Editing a nanobody against a bacterial Dabb family protein

The target is a bacterial Dabb family protein: MFIHNVYFWLAIGLDNEAIVAFEEGLESLCQSPPVKSGYYGTPADTHRDVVVNNYSYGMVLIFDDKAGQDAYQVGEVHQCFVAQHMSKWERVVVYDIQTQ

The starting nanobody, numbered sequentially along its chain: DVQLVESGGGLVQPGGSLRLSCAASGRTFSGYDTGWFRQAPGKAREFVVAIYFGVPYTDAVSLEGRFTISRDNAKNTVYLQINSLRPEDTAVYYCASQDDDAHEWRRGRNGFGYWGQGTLVTVSS

The predicted pose of the binder on its target:
């Protein structure tokens, strides 16, 4: 499997409507056809030194293989998400996992 | 060693148009974010437009519709089309490419680590 992990830091001062639209966008990504399973959420209430918990949203997308991830990247749902919501985030970190 | 070289700057009249070019060596643009910045005399370098995640982006309302970024992957070249030029557009224009050492995406100047030497655009008053 190929597991795509994305962490977003949103801009300060987004109104509630902008946040709701962003969450709806994440849901659409999780439901988009090459994605086998997708999940999103906010930081869990955990606080050890190794825990990064200062991001706004995390999203995990699971694909059968890298080809699925490549198709997702150029797909219409992803392109529309970027066009509609990119102005809302200031920082993004990605971890891609190829399962053994 | 990534190198970026801008060209196409010069003296133009208000209301005119220019197309700036940025050629890359040591990297293919298609795999990375690319942006255009400008620096007017005595001012900080400011963001103009970028391709982020394959999508054109600008947050400058005052530049509304006058500045268009495009990319030619076959020529490994990025362009800035500037229309309806105004005296306040006078600046050195810089091409920039995504920093590959940061291990994170950041909006604006902090997301770019490779810069050209710039091309001067002068709009006569």

All structures and binding outcomes here come from computed predictions, not measurements.

1. Problem: What happens to binding in the nanobody mutant with F53→N and Y57→V? Solution: It likely drops sharply, so the starting design remains the baseline. In CDR2, F53 lies against target V82, M86 and W89, and Y57 against target M86 and S87. The mutant has no reliable pose, perhaps because smaller side chains cannot cover this largely nonpolar patch.

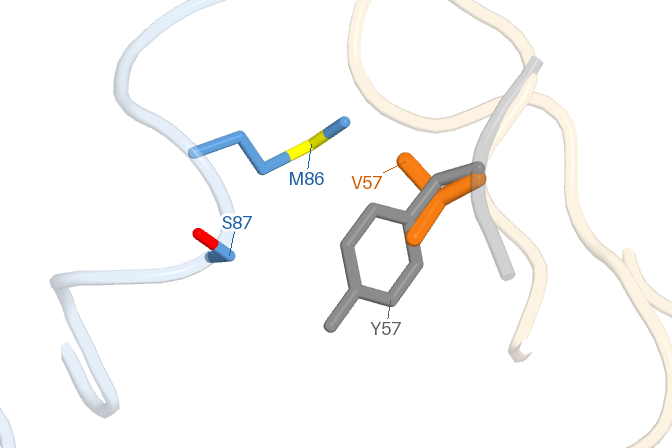
Y57→V overlaid on the earlier pose, with the old side chain gray, the new one orange and target M86 and S87 blue. Only one of the repeated predictions is pictured each time, with dashes for its possible hydrogen bonds; the description keeps to bonds found in a majority of the models.

2. Problem: What are V55→F, H103→V, R107→K and N110→D likely to do to binding? Solution: Likely enhance it, and this mutant becomes the baseline. F55 keeps valine's contacts with target V82 and A83 and adds Q79 and M86, plausibly covering more of the helix. In CDR3, K107 keeps the salt bridge to target E90 but loses a hydrogen bond to M86. Binder position 103 still only grazes target V93, and 110 makes no lasting contact. No single edit can be credited.

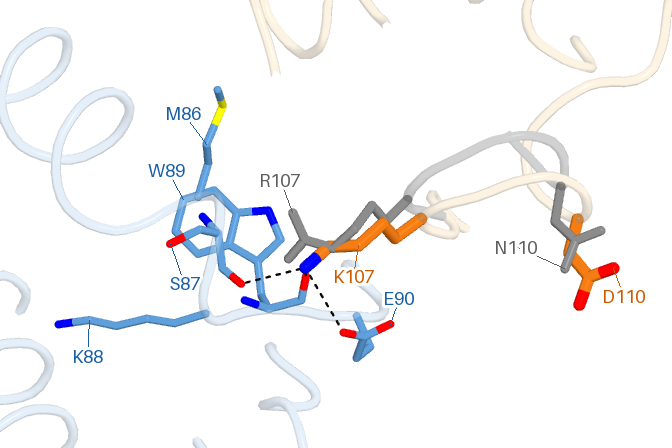
R107→K and N110→D, with target M86, S87, W89 and E90.

3. Problem: If you tried Y52→W and F53→Y, what outcome would you anticipate? Solution: A steep predicted decline, so the baseline stands. Both original rings touch target M86, and the mutant cannot be placed with confidence. Although both edits preserve aromatic character, the extra bulk or added hydroxyl may fit poorly.

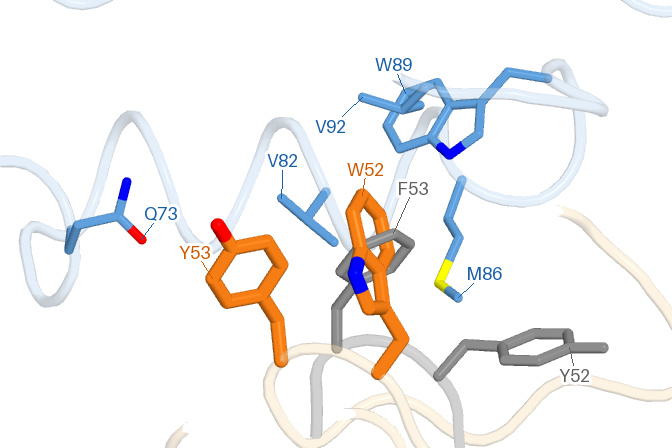
Y52→W and F53→Y, with target V82, M86 and W89.

4. Problem: True or false: E104→Y with W105→K strengthens predicted binding. Solution: False; it gets much weaker in the model, and neither edit is kept. E104 forms a salt bridge with target R91, while W105 lies along target W89 through V92 and makes a backbone hydrogen bond with V92. No dependable pose emerges. Lysine may be costly because it replaces a broad ring with a positive charge near target R91.

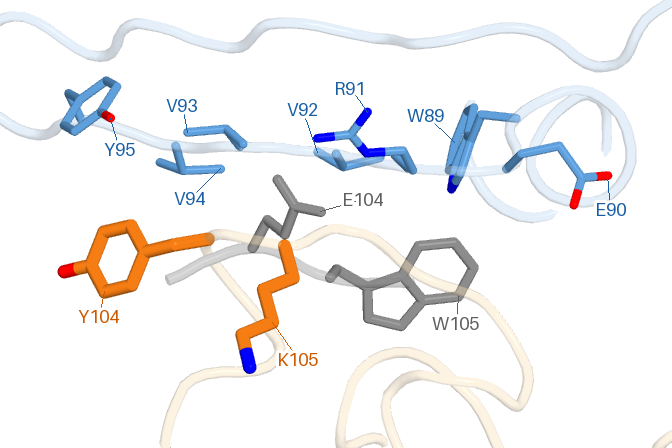
E104→Y and W105→K overlaid on the earlier pose, with target W89 through Y95.

5. Problem: What happens to binding with E104→G and K107→R? Solution: It likely goes up, giving a new baseline. G104 gives up the salt bridge to target R91 and only brushes V92 and V93. R107 regains the hydrogen bond to the backbone of target M86, while F55 loses contact with target Q79. Glycine's flexibility may help the loop settle, but its effect cannot be separated from arginine's.

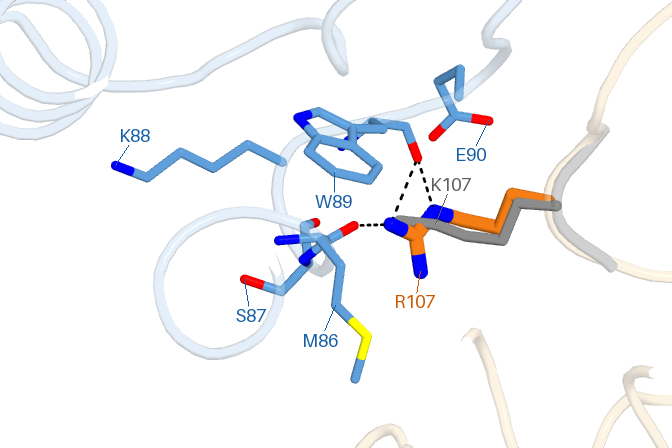
K107→R, with target M86 through E90.

6. Problem: What are R106→K and R107→T likely to do to binding? Solution: Likely diminish it greatly, leaving the baseline unchanged. R106 rests against target R91 despite their like charges. R107 hydrogen-bonds to the backbone of target M86, S87 and W89 and pairs with E90. The mutant's placement is uncertain, but short, uncharged threonine probably cannot sustain that network.

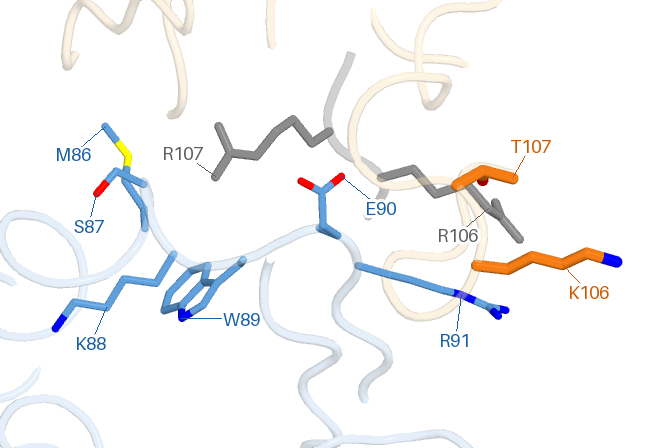
R106→K and R107→T overlaid on the earlier pose, with target M86 through R91.

7. Problem: What would you anticipate from F55→V, D101→N, V103→H and G104→E? Solution: A decline in predicted binding, so the baseline holds. V55 touches the same target residues as F55, N101 makes no lasting contact, and H103 only grazes target V93, where V103 now sits snugly. E104 restores the salt bridge to target R91, which apparently does not make up for reduced packing or flexibility.

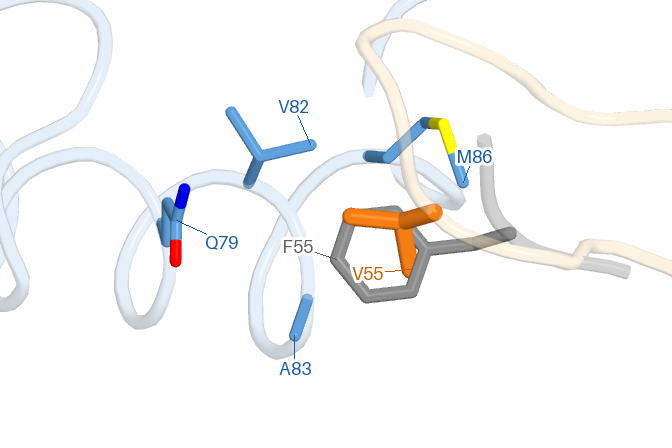
F55→V, with target Q79, V82, A83 and M86.

8. Problem: True or false: Y52→F with R106→L strengthens binding. Solution: False; predicted binding is far weaker, and both edits are dropped. Y52, against target M86, loses its hydroxyl, while leucine removes the like charge beside target R91. These changes look harmless, yet no credible pose results, and the contacts do not explain why.

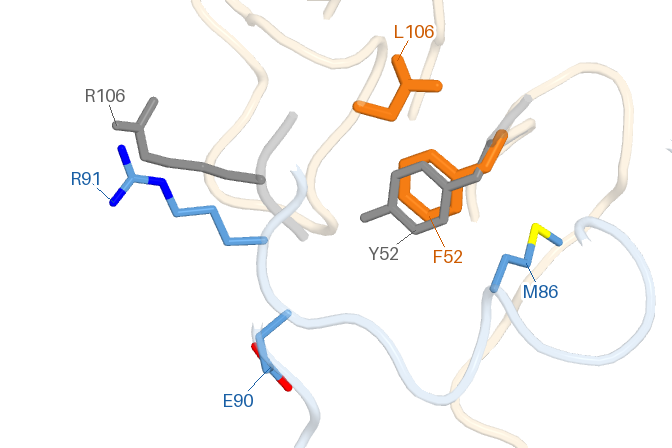
Y52→F and R106→L overlaid on the earlier pose, with target M86, E90 and R91.

9. Problem: What happens to binding with F53→L, Y57→H, G104→W and R107→H? Solution: It likely falls a long way, and the baseline stays. The edits alter two rings on the target helix, add bulk near target V92 and V93, and remove the arginine paired with target E90. Without a trustworthy pose, any of them could be responsible.

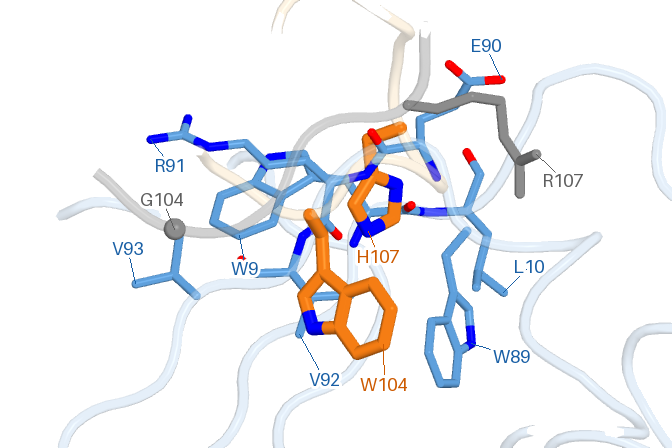
G104→W and R107→H overlaid on the earlier pose, with target W9, L10 and W89 through V93.

10. Problem: What are D101→N and R107→K likely to do to binding? Solution: Likely enhance it, and both enter the baseline. K107 retains hydrogen bonds to the backbone of target S87 and W89 and the salt bridge to E90, but loses the bond to M86. Binder position 101 sheds a negative charge and has no stable target contact before or after. The contacts leave this gain unexplained.

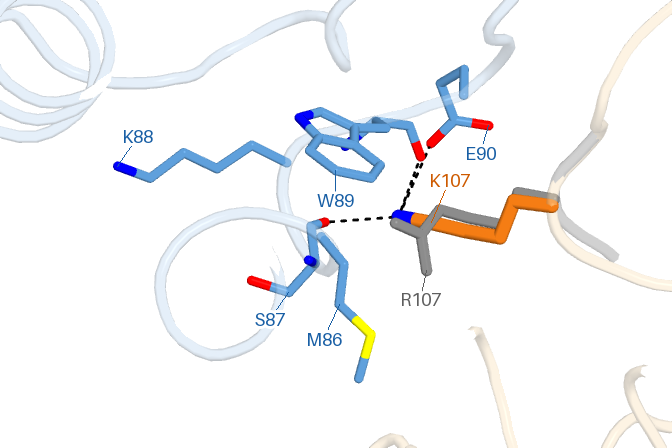
R107→K, with target M86 through E90.

11. Problem: If you tried F55→T and P56→M, what would you expect? Solution: A large predicted decline, so neither is kept. F55 covers target V82, A83 and M86, while P56 just brushes that methionine. The mutant finds no convincing pose. Threonine offers less nonpolar surface, and losing proline may loosen CDR2.

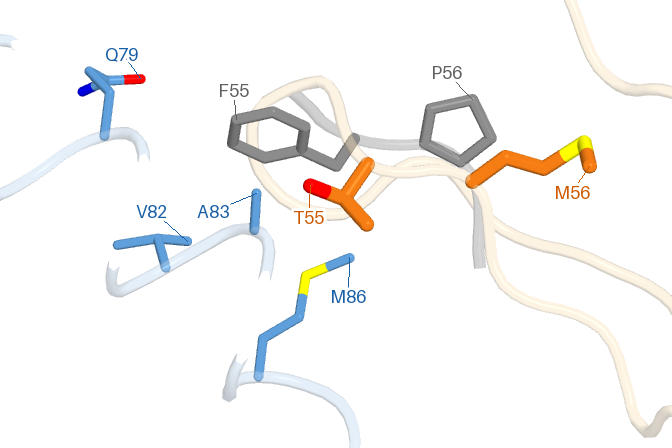
F55→T and P56→M overlaid on the earlier pose, with target Q79, V82, A83 and M86.

12. Problem: True or false: P56→F with K107→Y strengthens binding. Solution: False; modelled binding is much weaker, and the baseline remains. No reliable pose shows the new contacts. Tyrosine cannot replace lysine's salt bridge to target E90, and phenylalanine may distort the loop near target M86.

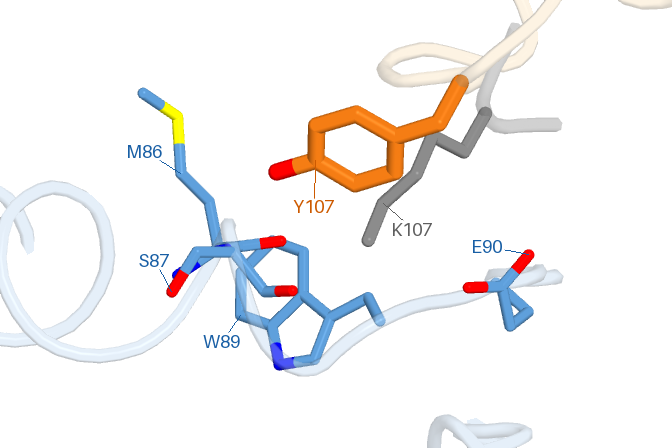
K107→Y overlaid on the earlier pose, with target M86, S87, W89 and E90.

13. Problem: What happens to binding with F55→V, Q98→E, N101→D and K107→R? Solution: It likely goes far down, so the baseline is retained. V55 reaches only target V82, losing A83 and M86, while R107 keeps the salt bridge to target E90. Binder positions 98 and 101 gain negative charges but make no persistent contact. Reduced helix coverage is a plausible contributor, though it is not isolated.

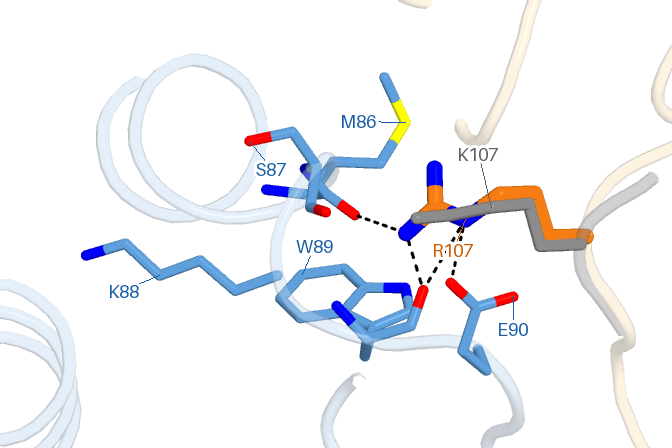
K107→R, with target M86 through E90.

14. Problem: What are Y57→M and R106→K likely to do to binding? Solution: Likely diminish it, and neither carries forward. M57 keeps the contact with target S87 and adds M86, but K106 only skims target E90 and R91, whereas arginine lies against the latter. Losing that packing, or the tyrosine ring, may outweigh the added contact.

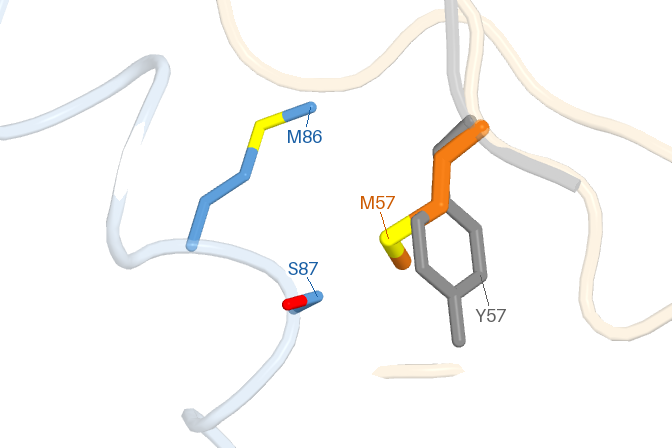
Y57→M, with target M86 and S87.

15. Problem: What outcome would you anticipate from Y52→W and F55→K? Solution: A severe decline in predicted binding, leaving the baseline in place. Both original residues touch target M86, and the mutant's pose is unresolved. Tryptophan may crowd the site, while lysine brings charge to the nonpolar surface of target V82 and A83.

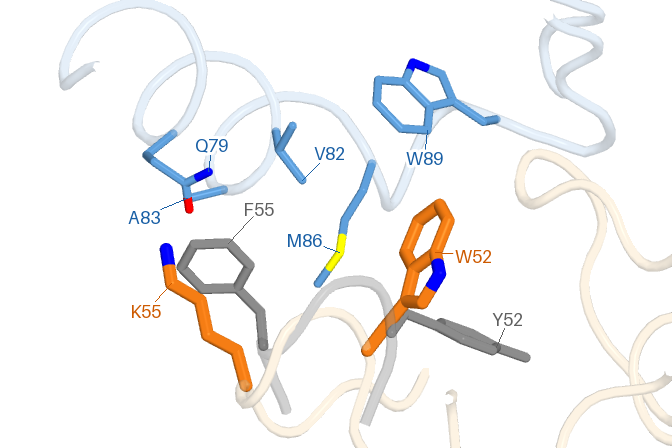
Y52→W and F55→K overlaid on the earlier pose, with target V82, A83, M86 and W89.

16. Problem: True or false: Y52→E, F53→G, Y57→R and G104→F together strengthen binding. Solution: False; it is predicted to be far weaker, and the baseline stands. Three rings that cover target V82, M86, S87 and W89 disappear, and a new one replaces glycine near the target strand. No firm pose is found, plausibly because so much helix packing is removed.

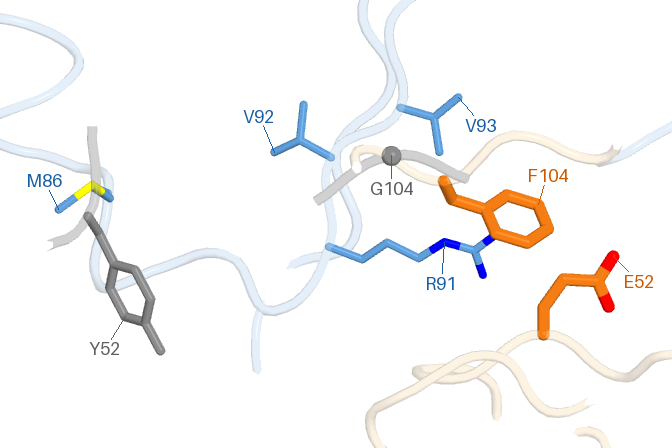
Y52→E and G104→F, with target M86, R91, V92 and V93.

17. Problem: What happens to binding with Y57→S and R106→W? Solution: It likely drops steeply, and the baseline is unchanged. Serine may be too short to reach target S87, and tryptophan may not fit where arginine meets target R91. The mutant cannot be positioned reliably, so both ideas remain tentative.

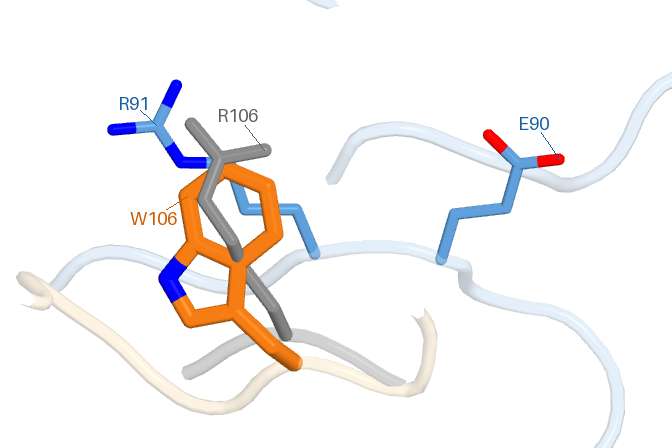
R106→W, with target E90 and R91.

The best design is mutant 10, with far better predicted binding than the start and a confidently modelled interface. It carries V55→F, D101→N, H103→V, E104→G, R107→K and N110→D.

Its sequence: DVQLVESGGGLVQPGGSLRLSCAASGRTFSGYDTGWFRQAPGKAREFVVAIYFGFPYTDAVSLEGRFTISRDNAKNTVYLQINSLRPEDTAVYYCASQDDNAVGWRKGRDGFGYWGQGTLVTVSS

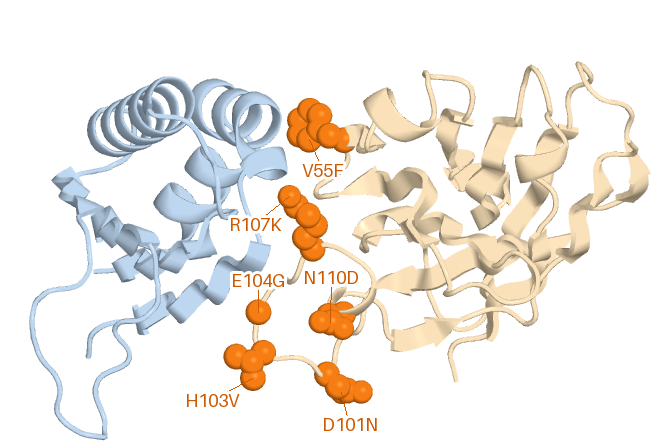
The final complex, with the target pale blue, the binder pale orange and side chains that differ from the start as orange spheres.

The predictions favor an aromatic CDR2, with binder Y52, F53, F55 and Y57 covering target V82, A83, M86, S87 and W89. In CDR3, they favor W105 lying along the target strand and bonding to its backbone at V92, R106 against target R91, and a long, positive side chain at 107 that reaches backbone oxygens and target E90. Both lysine and arginine appear there in improved designs. Valine at binder position 103 and glycine at 104 also accompany gains, and a salt bridge to target R91 seems dispensable.

The predictions disfavor mutants that shrink, enlarge or add polarity to the CDR2 rings, replace binder W105 or R106, put a ring at 104, or remove the charge at 107. Because every mutant combines edits, these preferences for individual positions are inferences.